# An antibody Fv against a bacterial DUF4019 domain-containing protein

Target sequence: MTPAESRSYALDMFQQNPELYSEAHRRAILDGKVELGMAPFAARLAGGAFQYRVVADPAVWPEHSDPLKVMWRQSVQPDASEITMVFRNATQFGGAVPVTFRVDFERGAAWRIAVLNQ

Starting Fv: VH: QVQLVQSGAEVKKPGASVKVSCKASGYTFTKTVMHWVRQAPGQGLEWMGRILPNVGYTKYAPRLQDRVTMTRDTSTSTVYMELSSLRSEDTAVYYCARGSDPYSDDIAVWGQGTTVTVSS VL: DVVMTQSPLSLPVTLGQPASISCKSSQSLDDDFNNYFFNWFQQRPGQSPRRLIYKASTRESGVPDRFSGSGSGTDFTLKISRVEAEDVGVYYCMQAFQPPDTFGQGTRLEIK

In silico complex, binder last:
Amino acid sequence: MTPAESRSYALDMFQQNPELYSEAHRRAILDGKVELGMAPFAARLAGGAFQYRVVADPAVWPEHSDPLKVMWRQSVQPDASEITMVFRNATQFGGAVPVTFRVDFERGAAWRIAVLNQ
Amino acid sequence: QVQLVQSGAEVKKPGASVKVSCKASGYTFTKTVMHWVRQAPGQGLEWMGRILPNVGYTKYAPRLQDRVTMTRDTSTSTVYMELSSLRSEDTAVYYCARGSDPYSDDIAVWGQGTTVTVSS
Amino acid sequence: DVVMTQSPLSLPVTLGQPASISCKSSQSLDDDFNNYFFNWFQQRPGQSPRRLIYKASTRESGVPDRFSGSGSGTDFTLKISRVEAEDVGVYYCMQAFQPPDTFGQGTRLEIK
């Protein structure tokens, strides 16, 4: 919930699964930034995520599958699920005011970061 | 200033391969998507694919998927596009183009183009 | 694939007069997040394309304010309020909503 708790949680995740996070991605996460190529749960560790849309790959997932499980699977076994995660934070772009932005994921990798209007 | 500088013109015979380079400068190479787009003489623009430079992940246009390979070298801030089994229809100007920084928008800044001529 | 259809394909214009170019997509380019992944490019003779408009209506830095973009859903328009000689070239719309990215056929703008 707090920034200190989020940072501590991220450090625990890095220690538990060191191969899942490159040094560059770990640095970006601790700076509160999403980078292209991050898996959804790695991006979530950057902080400020408050909404997601998950279109689960029907070849892998039954109807009404838990969105969190679909997103987690992309870290270990990516599939054709499409994921959009919406963030609001002041850290991504370094400004004085929080910015709302989306991140789109395909095959378990962030490929687009776009500022939302308003 | 942002610059995308491409390798020079190539003349190839049908059945050969071509590898075009695109060297980026003036921005953080790993923060934006790099695209390749081609334009046949007198024709419109055709998207070939994209690469995520930090991780090397690619997405190719389905029409070209079995013949195109995109790679990068982060130490030289350079992307490469290789097209194999060349045909006369592949005669075109080949452009690299990057997304916007810092917002990672789609296609914003274009290289100067590389002419590839495939002739028998 | 999303098909982008431009009209007209050829646009002769008198200097100082307005010009308008239409681009229609085969499917909506909107989603729940209020983004438009839609761009306009200008390609002058012998040059690389140059982005004019992104997010359907946002003008690129350094582009004259006589250029404006509008539209949503499937229908998009580029307008030039007063055409100048330097505006000669081919104009392309492009969608980046979903891969593969696709372009319109191009509209050749010429001075009468």
């Amino acid at each position: 919930m707090t920034p200190a708790e989020s940072r501590s949680y991220a450090l625990d995740m890095f220690q538990q699964n060191p191969e899942l996070y490159s040094e560059a991605h770990r640095r970006a996460i601790l700076d509160g930034k999403v980078e292209l190529g991050m898996a959804p749960f790695a991006a979530r560790l950057a902080g400020g995520a408050f909404q997601y849309r998950v279109v689960a790959d029907p070849a892998v997932w039954p109807e009404h599958s838990d969105p969190l499980k679909v997103m987690w699977r992309q870290s270990v076994q990516p599939d054709a699920s499409e994921i959009t995660m919406v963030f609001r934070n002041a850290t991504q772009f370094g400004g004085a005011v929080p910015v709302t932005f989306r991140v789109d994921f395909e095959r378990g990798a962030a490929w687009r970061i776009a500022v939302l209007n308003q | 200033q942002v610059q995308l500088v491409q390798s020079g013109a190539e003349v190839k015979k049908p059945g050969a391969s071509v590898k075009v380079s695109c060297k980026a400068s003036g921005y953080t190479f790993t923060k934006t998507v790099m695209h390749w787009v081609r334009q046949a003489p007198g024709q419109g623009l055709e998207w070939m694919g994209r690469i995520l430079p930090n991780v090397g992940y690619t997405k190719y246009a389905p029409r070209l998927q079995d013949r195109v390979t995109m790679t990068r070298d982060t130490s030289t801030s350079t992307v490469y596009m290789e097209l194999s089994s060349l045909r006369s229809e592949d005669t075109a100007v080949y452009y690299c183009a990057r997304g916007s920084d810092p917002y990672s928008d789609d296609i914003a800044v274009w290289g100067q183009g590389t002419t590839v001529t495939v002739s028998s | 694939d999303v098909v982008m259809t431009q009209s007209p394909l050829s646009l002769p214009v008198t200097l100082g007069q307005p010009a308008s170019i239409s681009c229609k997509s085969s499917q909506s380019l909107d989603d729940d997040f209020n983004n438009y992944f839609f761009n306009w490019f200008q390609q002058r003779p012998g040059q690389s394309p140059r982005r004019l408009i992104y997010k359907a209506s946002t003008r690129e830095s350094g582009v004259p304010d006589r250029f404006s973009g509008s539209g949503s859903g499937t229908d998009f328009t580029l307008k030039i309020s007063r055409v100048e000689a330097e505006d000669v070239g081919v104009y392309y719309c492009m969608q980046a909503f979903q891969p593969p990215d696709t372009f319109g056929q191009g509209t050749r703008l010429e001075i009468k």

The site on this DUF4019 protein lay mostly on strands and their adjoining loops. In the starting model, CDR-H2 covered Leu36, Gly37, Glu106, Ala109 and Trp111, while CDR-H3 met Phe93, Ile113 and Val115. VL faced a basic surface formed by Arg53, Arg102 and Arg112.

Binder residues carry a VH or VL label here, and unlabelled residues belong to the target. Numbering is sequential along each chain. All structures and binding effects were computed, with no experimental measurements. At each step, a script made one replacement in the incumbent, meaning the best design so far.

## Charged residues around the site

Step 1 introduced VH R50M, and predicted binding was essentially unchanged. VH Arg50 had formed a salt bridge with Glu106 and rested against Trp111. Methionine kept only the Trp111 contact, while VH Tyr57 and VH Lys59 picked up packing nearby, which may have offset the lost charge pair. The starting design remained the incumbent.

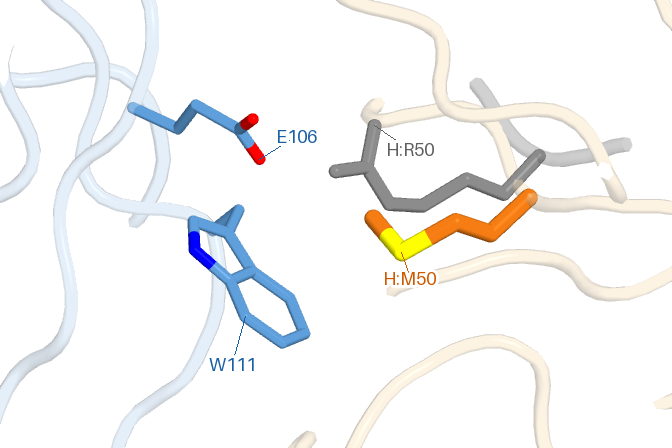
VH R50M beside Glu106 and Trp111, with the old side chain gray, the new one orange and target residues blue. Throughout, dashed lines are the polar contacts of just the one model drawn; the description keeps to bonds found in a majority of the models.

For step 2, VL D32L, the predicted outcome was a loss of affinity. The aspartate had paired with Arg53, whereas leucine only grazed Gln51 and Arg53. A salt bridge had apparently been traded for very little packing, and the replacement was dropped.

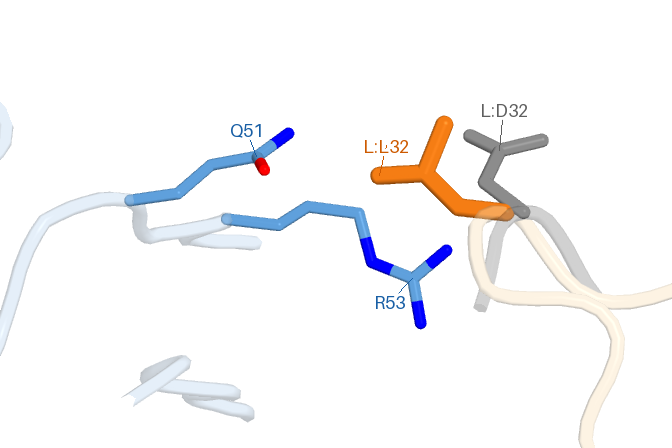
VL D32L with target Gln51 and Arg53.

After VH D105E in step 3, modelled affinity was level with the incumbent's. Aspartate had brushed Ile113 and Ala114, and the longer glutamate found no lasting partner. With the charge preserved, there was probably little to lose. Aspartate stayed.

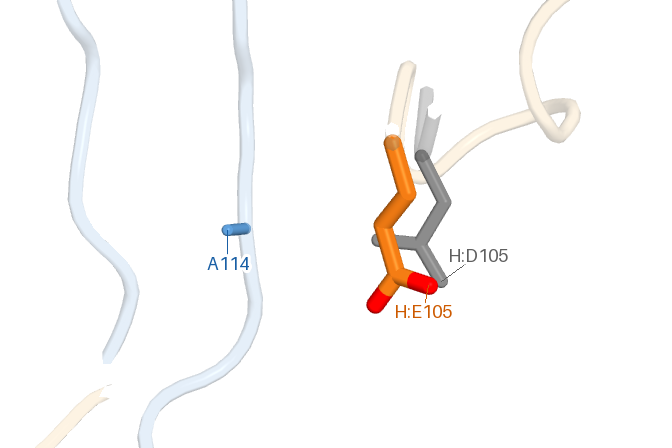
VH D105E near target Ala114.

## CDR-H2 at Trp111 and Gly37

In step 4, the computed effect of VH L52V was neutral. Both leucine and valine lay against Trp111, suggesting that a smaller aliphatic group could cover the ring adequately. The incumbent kept leucine.

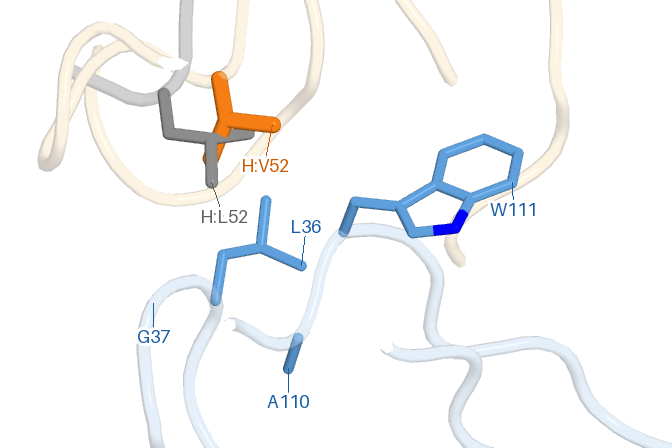
VH L52V among target Leu36, Gly37, Ala110 and Trp111.

When step 5 introduced VH V55S, predicted binding was greatly weakened. Valine had sat against Gly37, where the absence of a side chain lets a nonpolar group approach the backbone. Small, polar serine may have filled that space poorly, but the variant could not be placed reliably, so its contacts were unknown. It was discarded.

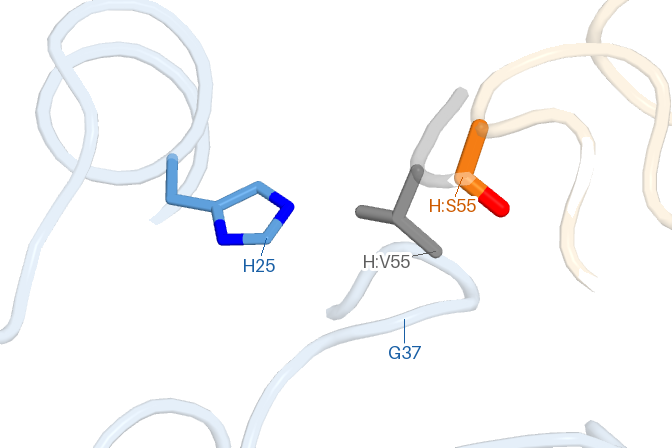
VH V55S with target His25 and Gly37.

## VL and CDR-H3 around Arg102 and Arg112

For step 6, VL D31S, the prediction was essentially no change in affinity. The salt bridge to Arg102 became a hydrogen bond to the same residue, so a neutral polar partner seemed sufficient here. The incumbent stood.

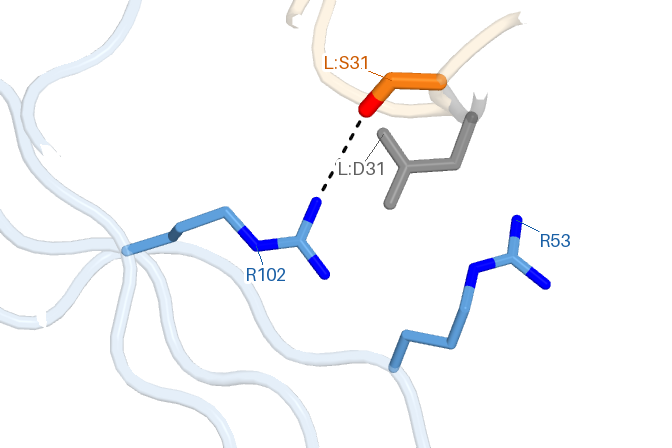
VL D31S with target Arg53 and Arg102.

After VL F37I in step 7, the binder lost predicted affinity. The phenyl ring had spanned Arg102, Arg112 and Ala114, while isoleucine scarcely reached Arg112. A broad, flat ring can lie along arginine side chains, which the shorter, branched isoleucine probably could not manage. Phenylalanine was retained.

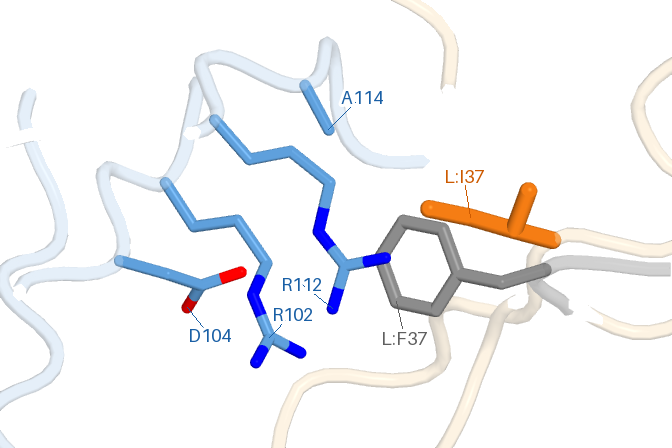
VL F37I among target Arg102, Asp104, Arg112 and Ala114.

Step 8, VL F97L, had no appreciable effect on computed binding and was not adopted. Both residues hydrogen-bonded to Arg112 through their own backbone, which likely explained why the side chain mattered little.

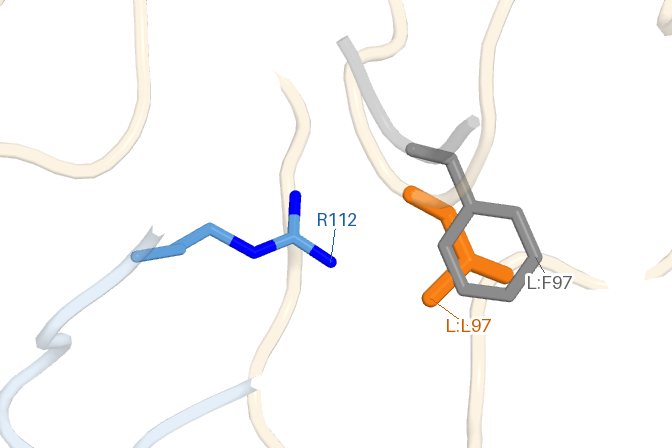
VL F97L beside target Arg112.

When VH D105P was introduced in step 9, modelled binding fell sharply. The aspartate's faint contacts with Ile113 and Ala114 did not explain this, and the variant gave no trustworthy complex to inspect. Since glutamate had been tolerated, proline may have distorted CDR-H3 by restricting the backbone and removing its amide hydrogen. It was rejected.

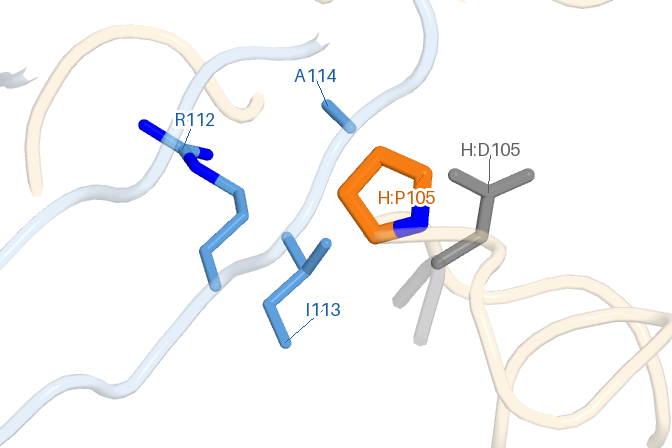
VH D105P near target Arg112, Ile113 and Ala114.

## CDR-H2 at Glu106 and Arg107

For step 10, VH Y57Q, the predicted outcome was a gain of affinity. Tyrosine had leaned on Ala109. Glutamine instead hydrogen-bonded to the backbone of Glu106 and Arg107 and lay against Arg107. Its amide seemed well suited to that exposed backbone, enough to outweigh a new close approach between the positive charges of VH Arg50 and target Arg107. This variant became the incumbent.

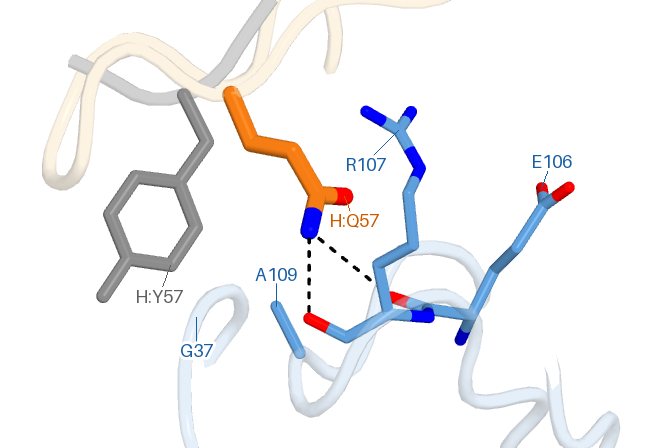
VH Y57Q with target Gly37, Glu106, Arg107 and Ala109.

After VH Q57L in step 11, expected affinity dropped below the new incumbent's. Leucine still touched Arg107 but could not make the amide's hydrogen bonds. The VH Thr58 backbone bond to Arg107 and the VH Tyr103 contact with Phe93 also disappeared. Relief of the like-charge approach and new contacts from VH Asp105 to Trp111 and Arg112 evidently did not compensate. Glutamine stayed, and the comparison pointed to hydrogen bonding as its advantage.

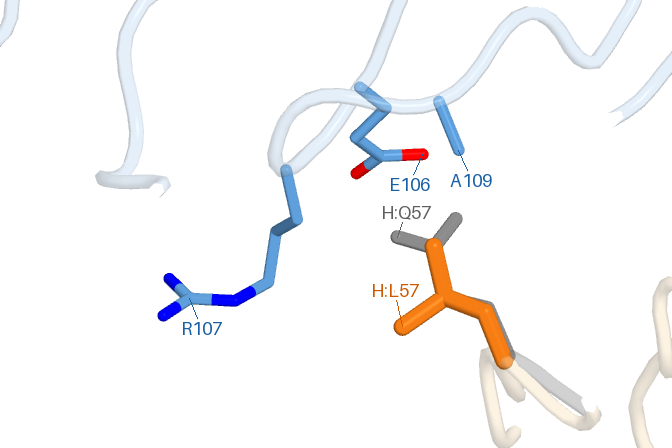
VH Q57L with target Glu106, Arg107 and Ala109.

## The strand surface at Val86 and Trp111

In step 12, the computed effect of VL F33L was favorable, and it was carried forward. In the incumbent, phenylalanine had covered Gln51, Thr84, Val86 and Leu116. Leucine settled against Arg53, Val86 and Arg102, perhaps fitting more easily between the arginines. Elsewhere, VH Asp105 gained a salt bridge to Arg112 and VH Tyr103 left Phe93. Both shifts had also accompanied VH Q57L, so they were unlikely to explain the gain alone.

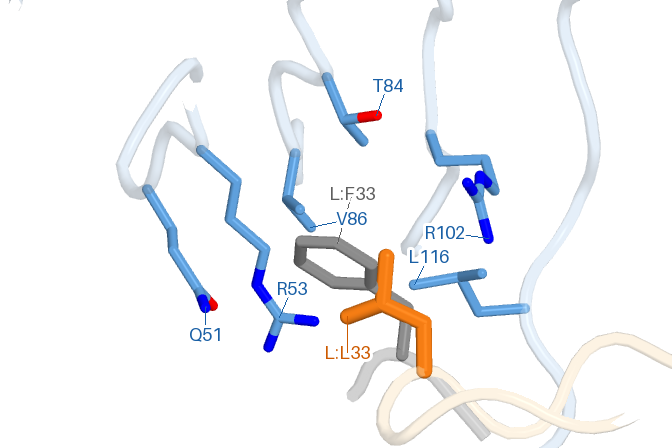
VL F33L among target Gln51, Arg53, Thr84, Val86, Arg102 and Leu116.

When step 13 introduced VH L52K, predicted binding was severely weakened. Leucine had rested on Trp111, and no dependable binding geometry emerged for lysine. Given that valine had been tolerated, the likely problem was burying a charge in a nonpolar contact. Leucine remained.

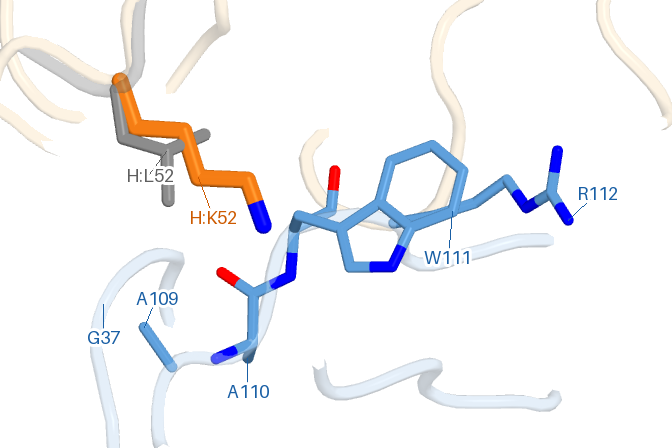
VH L52K laid onto the earlier design's pose, with target Gly37, Ala109, Ala110, Trp111 and Arg112.

## Along the target's C-terminal strand

For step 14, VH P102Y, the prediction was higher affinity, and the variant became the incumbent. Proline had contacted Phe93. Tyrosine reached both Phe93 and Val115 and formed a backbone-to-backbone hydrogen bond with Val115, while VH Ser104 gained a similar bond with Ile113. Removing proline may have freed CDR-H3 to pair with the strand, with the ring adding packing. The gain came despite losing the VH Arg50 salt bridge to Glu106 and a VL Asn35 hydrogen bond to the Val115 backbone.

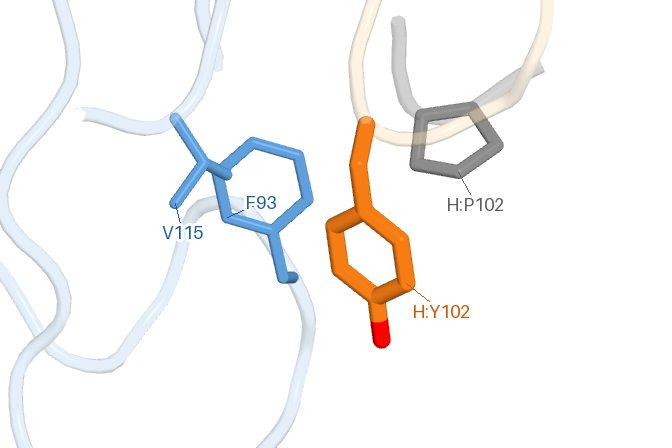
VH P102Y with target Phe93 and Val115.

After VL Y36W in step 15, modelled affinity was about equal to the incumbent's. Tyrosine had made no consistent target contact, and tryptophan merely skimmed Asn117, so the position seemed too peripheral for extra bulk to help. Tyrosine was kept.

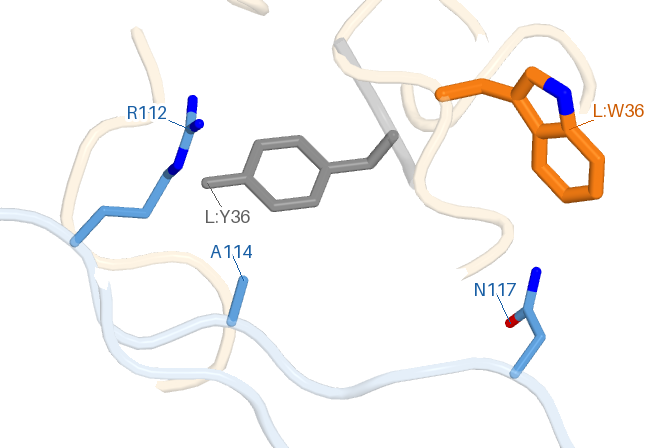
VL Y36W near target Arg112, Ala114 and Asn117.

## The interface as a whole

The best design combined VH Y57Q, VH P102Y and VL F33L. Its predicted binding was far better than the starting design's, and its interface was modelled with confidence.

Final Fv: VH: QVQLVQSGAEVKKPGASVKVSCKASGYTFTKTVMHWVRQAPGQGLEWMGRILPNVGQTKYAPRLQDRVTMTRDTSTSTVYMELSSLRSEDTAVYYCARGSDYYSDDIAVWGQGTTVTVSS VL: DVVMTQSPLSLPVTLGQPASISCKSSQSLDDDLNNYFFNWFQQRPGQSPRRLIYKASTRESGVPDRFSGSGSGTDFTLKISRVEAEDVGVYYCMQAFQPPDTFGQGTRLEIK

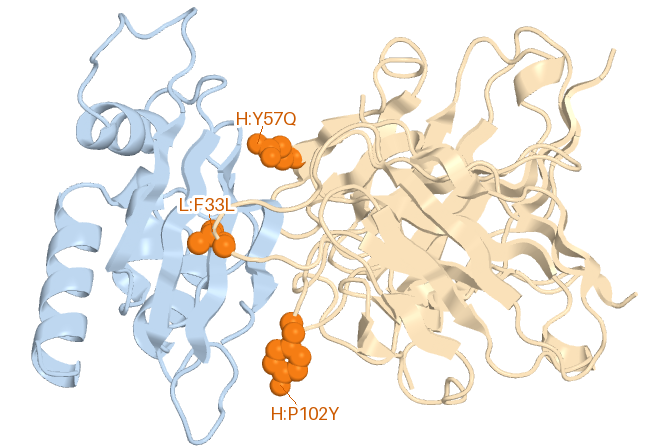
The final complex, with the target pale blue, the binder pale orange and the side chains that differ from the start as orange spheres.

The predictions favored a binder that hydrogen-bonded to the target's backbone, using glutamine at VH 57 beside Arg107 and the main chain of VH Tyr102 and VH Ser104 along Val115 and Ile113. They also favored nonpolar side chains matched to each patch: leucine or valine at VH 52 on Trp111, valine at VH 55 on Gly37, leucine at VL 33 on Val86, and aromatic rings at VH 102 on Phe93 and at VL 37 across Arg102 and Arg112. Among the salt bridges, the one from VL Asp32 to Arg53 appeared worth keeping, whereas VL 31 accepted serine and VH 50 accepted methionine.

The models argued most strongly against lysine at VH 52, serine at VH 55 and proline at VH 105. They also disfavored leucine in place of the polar contacts at VL 32 and VH 57, and isoleucine in place of the ring at VL 37.